The target is an isochorismatase-like domain-containing protein from leotiomyceta.

Target sequence: MDKTALLIMDVQAGTVPLVSISETYLPLMADTINSARSAGVKIIYITISFRPSHPECSPRNLIFGGLAKSNVYVNGAPETAIHPSIAPLPTDIVVEKKRVSAFSGSDLDVVLRSLGVGKLVMAGMITSGVVLSTVCEAVDKDFEIVVLRDLCVDFKEETHRVLMDDLFAKRGVVVGARDWIKELEVE

Starting minibinder: GMTYEEGKKKFKELFKKLLKENGIEMSEEALQPALRIASFAVYLFAQAEDEEDKQQLLDNLLNYIKRQQ

Predicted complex (target, then binder):
Amino acid sequence: MDKTALLIMDVQAGTVPLVSISETYLPLMADTINSARSAGVKIIYITISFRPSHPECSPRNLIFGGLAKSNVYVNGAPETAIHPSIAPLPTDIVVEKKRVSAFSGSDLDVVLRSLGVGKLVMAGMITSGVVLSTVCEAVDKDFEIVVLRDLCVDFKEETHRVLMDDLFAKRGVVVGARDWIKELEVE
Amino acid sequence: GMTYEEGKKKFKELFKKLLKENGIEMSEEALQPALRIASFAVYLFAQAEDEEDKQQLLDNLLNYIKRQQ
């Protein structure tokens, strides 16, 4: 029987200020993580950070070449920290990536294979960035997909809504976090 | 757009003004770490061509700071 993993993506100190999150976003995420862990779901945090001088960041890449020029998101810098409201437990898994998708420049594929994971549940920021890229790649890798609508957020609300309603719902299940947790608690 | 260093200087200037307009007191000692944490927002501000996008980045950081209080 395939296992389920909850991916908490790019919810880092430097990412959270980019968007307008509700008062309940981080508390709901923390509660969802705790409930999922208690139900036997694998908790995997996804982060982005780079070596000093950004050798991983091609100047051809509009996003990451620009980050290199700005000298931000270097390993250990304060902007790279997982937000303290959702701090991982020692038993949780943390995977570092180097591009937009959680799979890109990371060992996520190795970790998921080792754990026997066949179902990915997606949360994080931003919807049109890591969430979109990871959903698309995970579908192409034959994972079952769940997107937690209210635990994803975007710079533009209309972009978030379109992706949820018109794209993700055709690739897997789009559901609210509390409804997802209720489904886990049913025996 | 502008260079990151130019953007950082401009962002800081505008953000200090925005804080004052909203009655928020933030010491220079608190401001520097906040700007470091928000460094990706500063980068996007420097790259943005649309004044509405620039203002949104400032407003988002303000709202984040308000929640920390």

Every structure and binding outcome here is computed rather than measured.

Our first candidate changes the binder's L to G at position 57, where leucine on helix 3 rests against target F155. As far as binding goes, the edit is predicted to be detrimental. Glycine makes no lasting contact and may also loosen the helix, so the starting design remains the current lead.

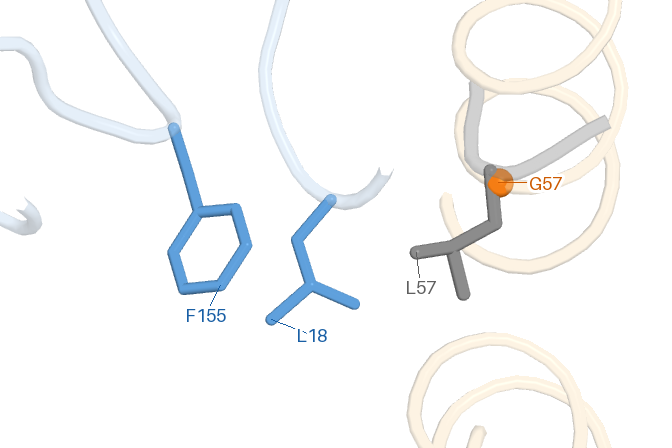
L to G at position 57 near target L18 and F155, with old side chain gray, new orange and target blue. In every panel, a dashed line is a polar contact in that particular model; only those that persist from model to model count as bonds in the text.

Next come R to D at position 36 and N to D at position 60. R36 touches target P78 and pairs with E79; N60 lies against target L18 and V19, hydrogen bonding to the L18 backbone. Relative to the current lead, these edits sharply lower predicted affinity. D60 stays in contact without that bond, and D36 only grazes target E79. Either lost polar interaction could matter, as could charge repulsion.

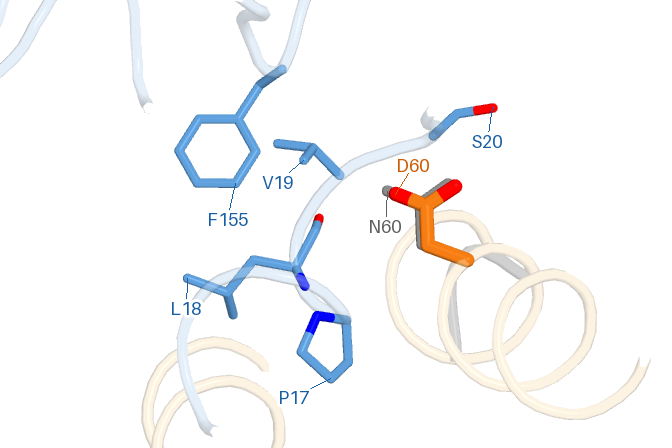
N to D at position 60, beside target L18, V19 and S20.

Now take S to M at position 39, N to M at position 60 and R to F at position 67. S39 meets target V72, N60 bonds to target L18, and R67 touches target I21 and E23. Incorporating these edits is expected to reduce affinity greatly. The binder cannot be placed reliably, so contacts offer no explanation.

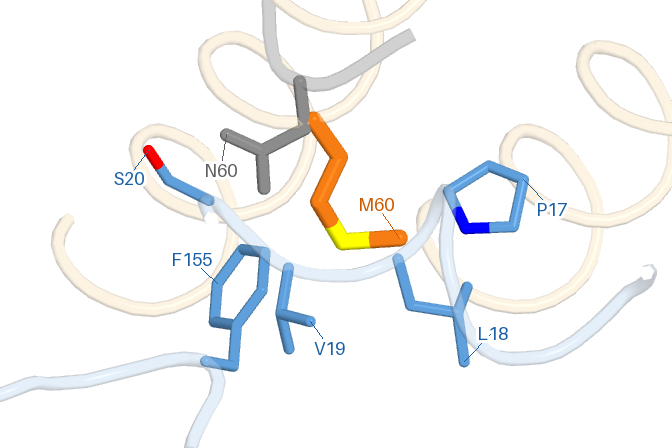
N to M at position 60, overlaid on the earlier pose near target L18 and V19.

Consider I to Y at position 37, where isoleucine on helix 2 nestles against target A13 and P78. Modelled binding is worse than the current lead's. Tyrosine keeps P78 but loses A13, suggesting that its ring fits this spot poorly.

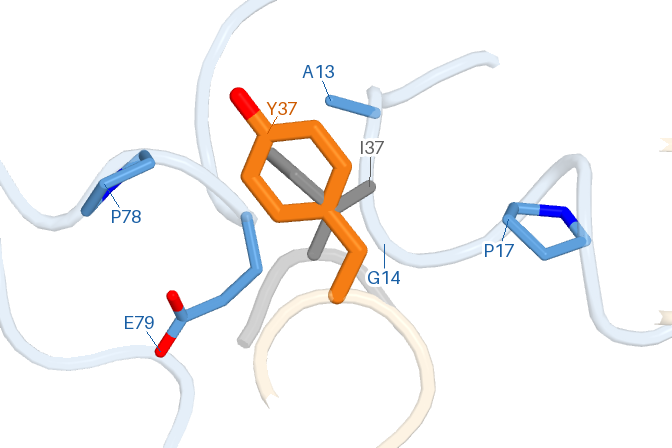
I to Y at position 37, near target A13 and P78.

Another candidate pairs Y to H at position 4 with I to G at position 37. Y4, on helix 1, leans on target S70, and I37 on target A13 and P78. This variant is predicted to bind worse. H4 hydrogen bonds to target S70 and G37 to the target G14 backbone, but the isoleucine packing and binder R36's salt bridge disappear, perhaps outweighing those gains.

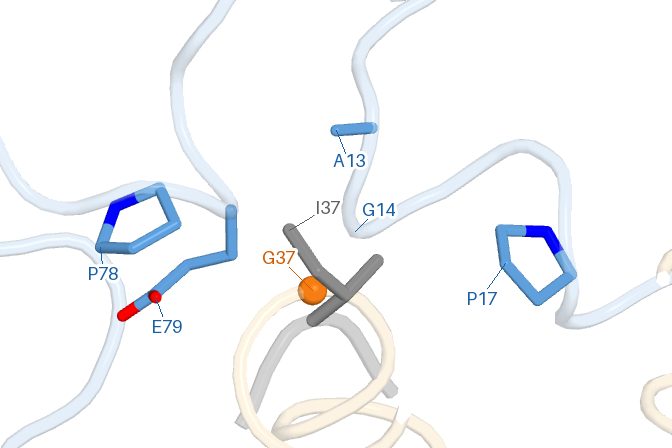
I to G at position 37, near target A13, G14 and P78.

What about N to V at position 60 alone, replacing the amide that bonds to target L18? For target binding, the edit is computed to be highly detrimental. No dependable pose emerges, though valine's inability to form that hydrogen bond is a plausible cause.

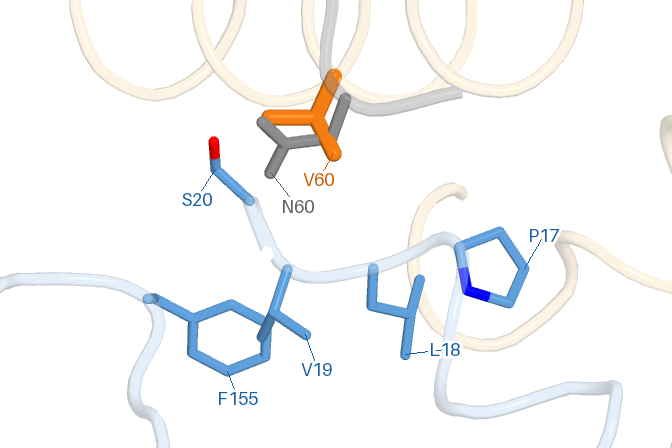
N to V at position 60, with target L18 and V19.

We next combine S to M at position 39, D to V at position 53 and N to L at position 60. The originals respectively touch target V72, form a salt bridge with K156 and bond to L18. Against the current lead, predicted affinity falls steeply. The binder's placement is uncertain, and we cannot apportion the loss among the edits.

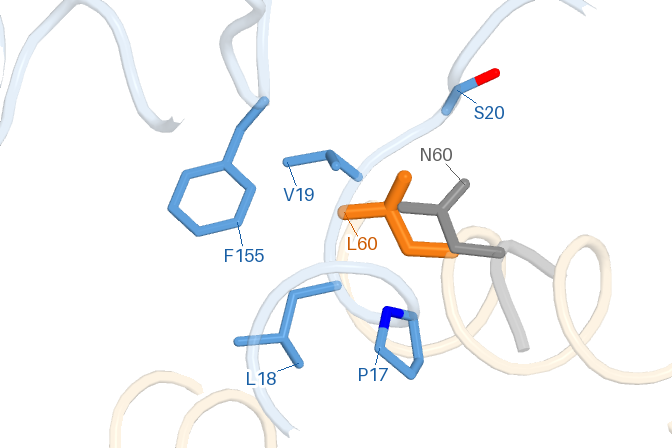
N to L at position 60, with target L18 and V19.

Within helix 3, we try N to D at position 60, L to R at position 61 and N to Q at position 63. N60 bonds to target L18, while L61 and N63 just brush target P17 and S20. Incorporating them is expected to cut affinity severely. There is no trustworthy pose to interpret, although the result echoes the other N60 replacements.

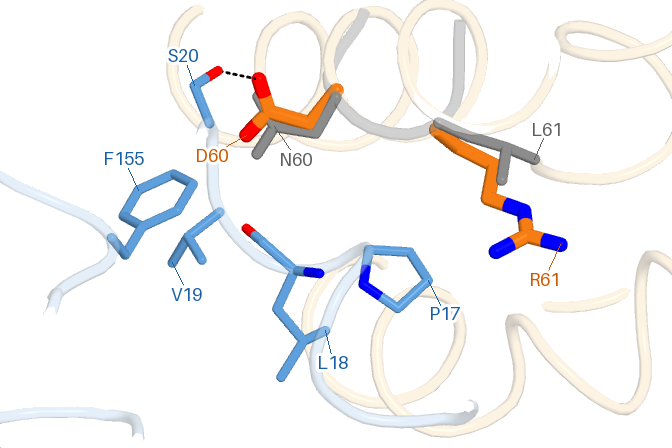
N to D at position 60 and L to R at position 61, near target P17 and L18.

Now come Y to S at position 43 and N to F at position 60. Y43 covers target G66, and N60 engages target L18 and V19. Computed binding is weaker than the current lead's. S43 scarcely reaches the target, while F60 spreads over target L18, V19, S20 and F155 without the backbone bond. The added packing apparently cannot cover the combined losses.

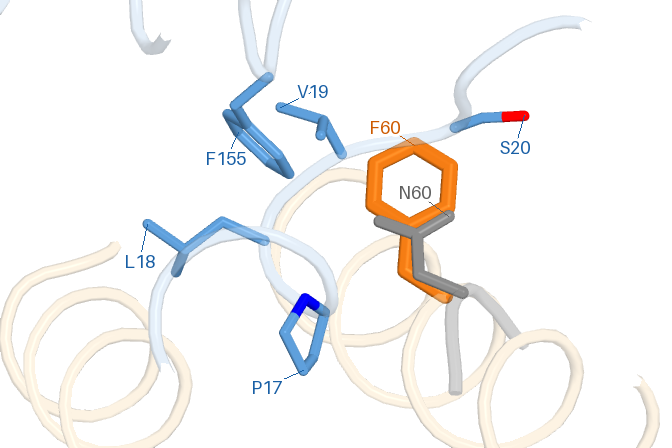
N to F at position 60, among target L18, V19, S20 and F155.

Take N to D at position 63, where asparagine skims target S20. This variant is predicted to bind better and becomes the current lead. Aspartate hydrogen bonds to S20, plausibly because a carboxylate is a good acceptor for the serine hydroxyl.

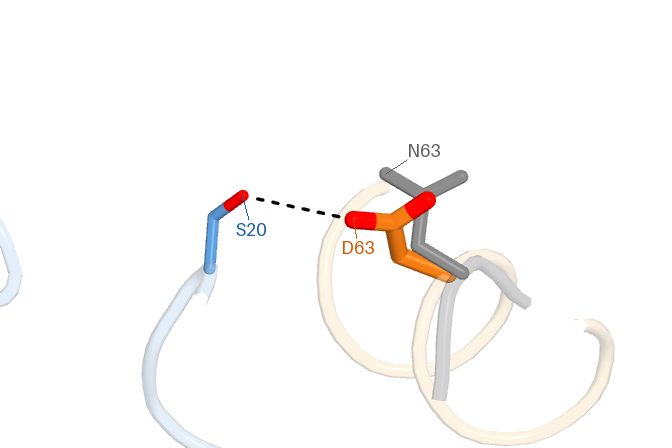
N to D at position 63, beside target S20.

On that background we add A to S at position 41 and L to F at position 61, where the originals lightly touch target L18 and P17, respectively. As far as binding goes, the pair is predicted to be beneficial, and both carry forward. Both new residues remain peripheral, but binder A38 now meets target P17 and binder Q56 bonds to the target F155 backbone. The benefit may be indirect, through how the helices sit.

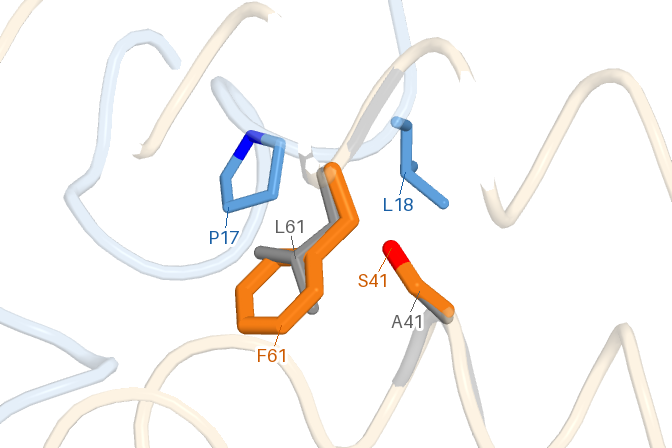
A to S at position 41 and L to F at position 61, near target P17 and L18.

Next are Y to I at position 43, D to N at position 63 and Y to R at position 64. In the current lead, Y43 touches target G66 and bonds to the L62 backbone, D63 only grazes target S20, and Y64 covers target V16 and P17. From that baseline, the edits lower modelled affinity. I43 shifts to target I63 and L67, N63 loses touch, and R64 keeps tyrosine's partners. Lost backbone bonds from binder positions 43 and 56 may contribute.

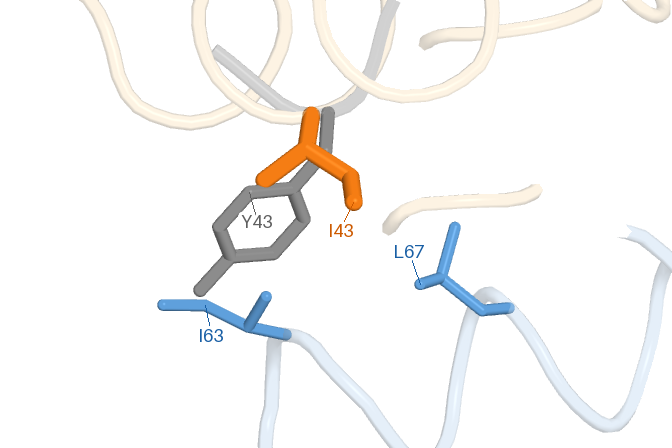
Y to I at position 43 near target I63 and L67, with the old binder overlaid on the new pose.

Consider Y to F at position 4, I to V at position 37 and Q to F at position 56. Y4 meets target S70, I37 target A13 and P78, and Q56 target F155. Incorporating these edits is expected to reduce affinity. F4 adds target V72 and F56 adds target K156, but the bond to F155 goes and V37 loses target P78. Either loss might be responsible.

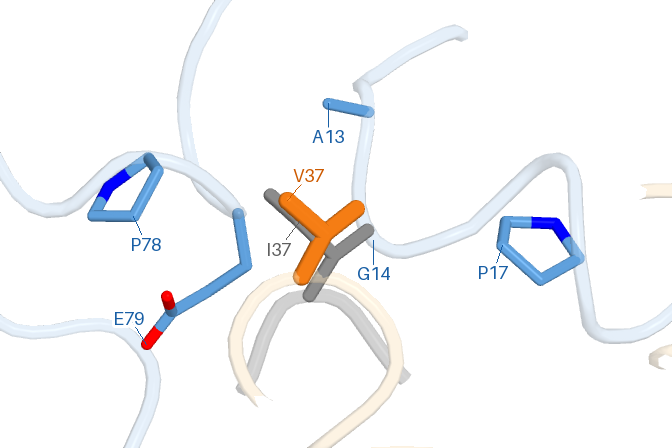
I to V at position 37, near target A13 and P78.

Now try Y to N at position 4, where the ring rests on target S70. Predicted binding is worse than the current lead's. Asparagine merely brushes target G66, K69 and S70, and binder Q56 loses its backbone bond. The shorter side chain probably lacks the reach to pack here.

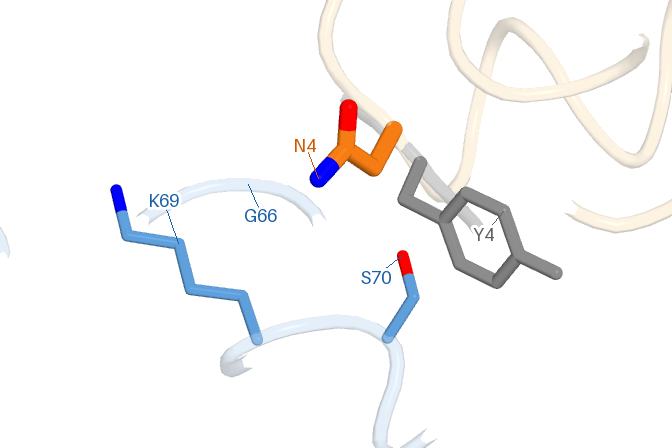
Y to N at position 4, near target G66, K69 and S70.

Another candidate carries E to K at position 13, F to W at position 40 and Q to M at position 56. E13 has no stable target partner, F40 touches target L18, I63 and L67, and Q56 bonds to target F155. This variant is computed to bind better and becomes the current lead. W40 contacts target L18, F64, L67 and Y73, M56 lies against target F155 without the bond, and K13 stays unengaged. The larger indole may fill the hydrophobic pocket better, though no edit is isolated.

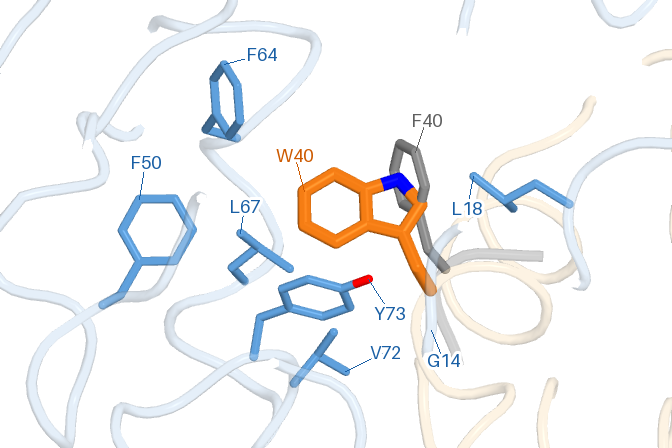
F to W at position 40, among target L18, F64, L67 and Y73.

We then try M to I at position 26, W to F at position 40 and Y to F at position 43. M26 is a loop residue without lasting target contact, W40 occupies that pocket, and Y43 now bonds to the backbones of target I63 and G66. Compared with the current lead, predicted affinity drops. I26 remains unengaged, F40 loses target F64, and F43 packs without hydrogen bonding. The smaller ring, the missing hydroxyl or both could explain it.

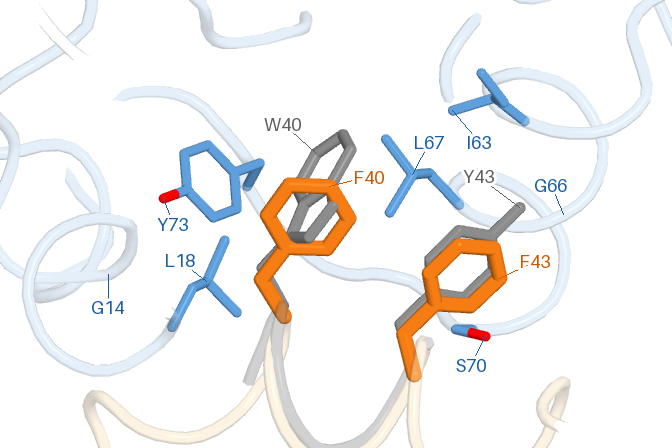
W to F at position 40 and Y to F at position 43, near target L18, G66 and L67.

Now take S to E at position 39 and Y to K at position 43. S39 touches target V72 and bonds to E79, while Y43 lies across target G66 and L67. Incorporating the pair is expected to reduce affinity greatly. E39 bonds to target S70 and K43 to the target G65 backbone, but the ring's packing is gone, as is binder Y4's. Bringing an acid near target E79 may also hurt.

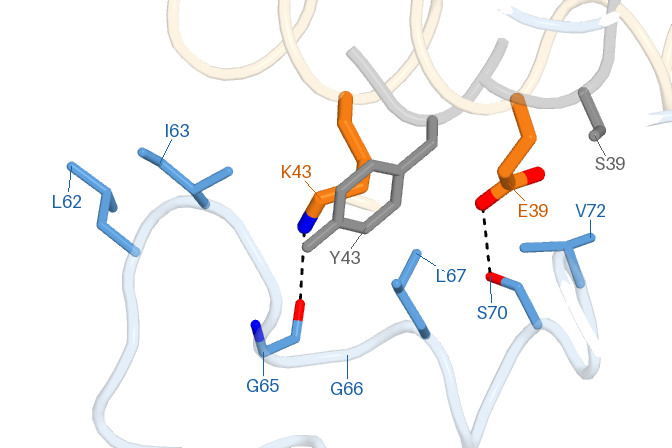
S to E at position 39 and Y to K at position 43, near target G65, S70 and V72.

The best design overall carries K13, W40, S41, M56, F61 and D63, and is predicted to bind far better than the start, with a confidently modelled interface.

Its sequence: GMTYEEGKKKFKKLFKKLLKENGIEMSEEALQPALRIASWSVYLFAQAEDEEDKQMLLDNFLDYIKRQQ

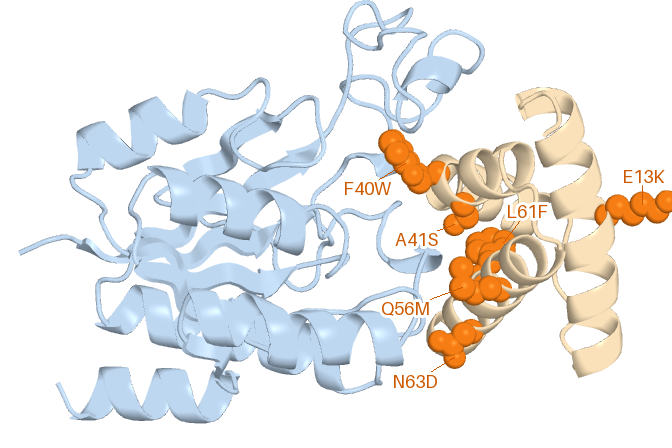
The final complex, with target pale blue, binder pale orange and side chains that differ from the start as orange spheres.

So what does this target want? On binder helix 2, the predictions favor a large aromatic at 40 against target L18, F64, L67 and Y73, isoleucine at 37 spanning target A13 and P78, and tyrosine at 43, offering both a ring and a hydroxyl. Binder R36 and S39 complement the target's acidic E79, while Y4 on helix 1 reaches target S70 and V72.

On helix 3, they favor asparagine at 60 for the target L18 backbone and aspartate at 63 near target S20, with binder M56, Y64 and R67 covering target F155, V16 and P17, and I21, respectively. Binder S41 and F61 are favored as a pair, and several other preferences also rest on combined edits.

The predictions argue against trimming the packing side chains at binder positions 4 and 57, or placing acids near target E79. Above all, they favor keeping binder N60: every candidate replacing it is predicted to bind worse, usually by a wide margin.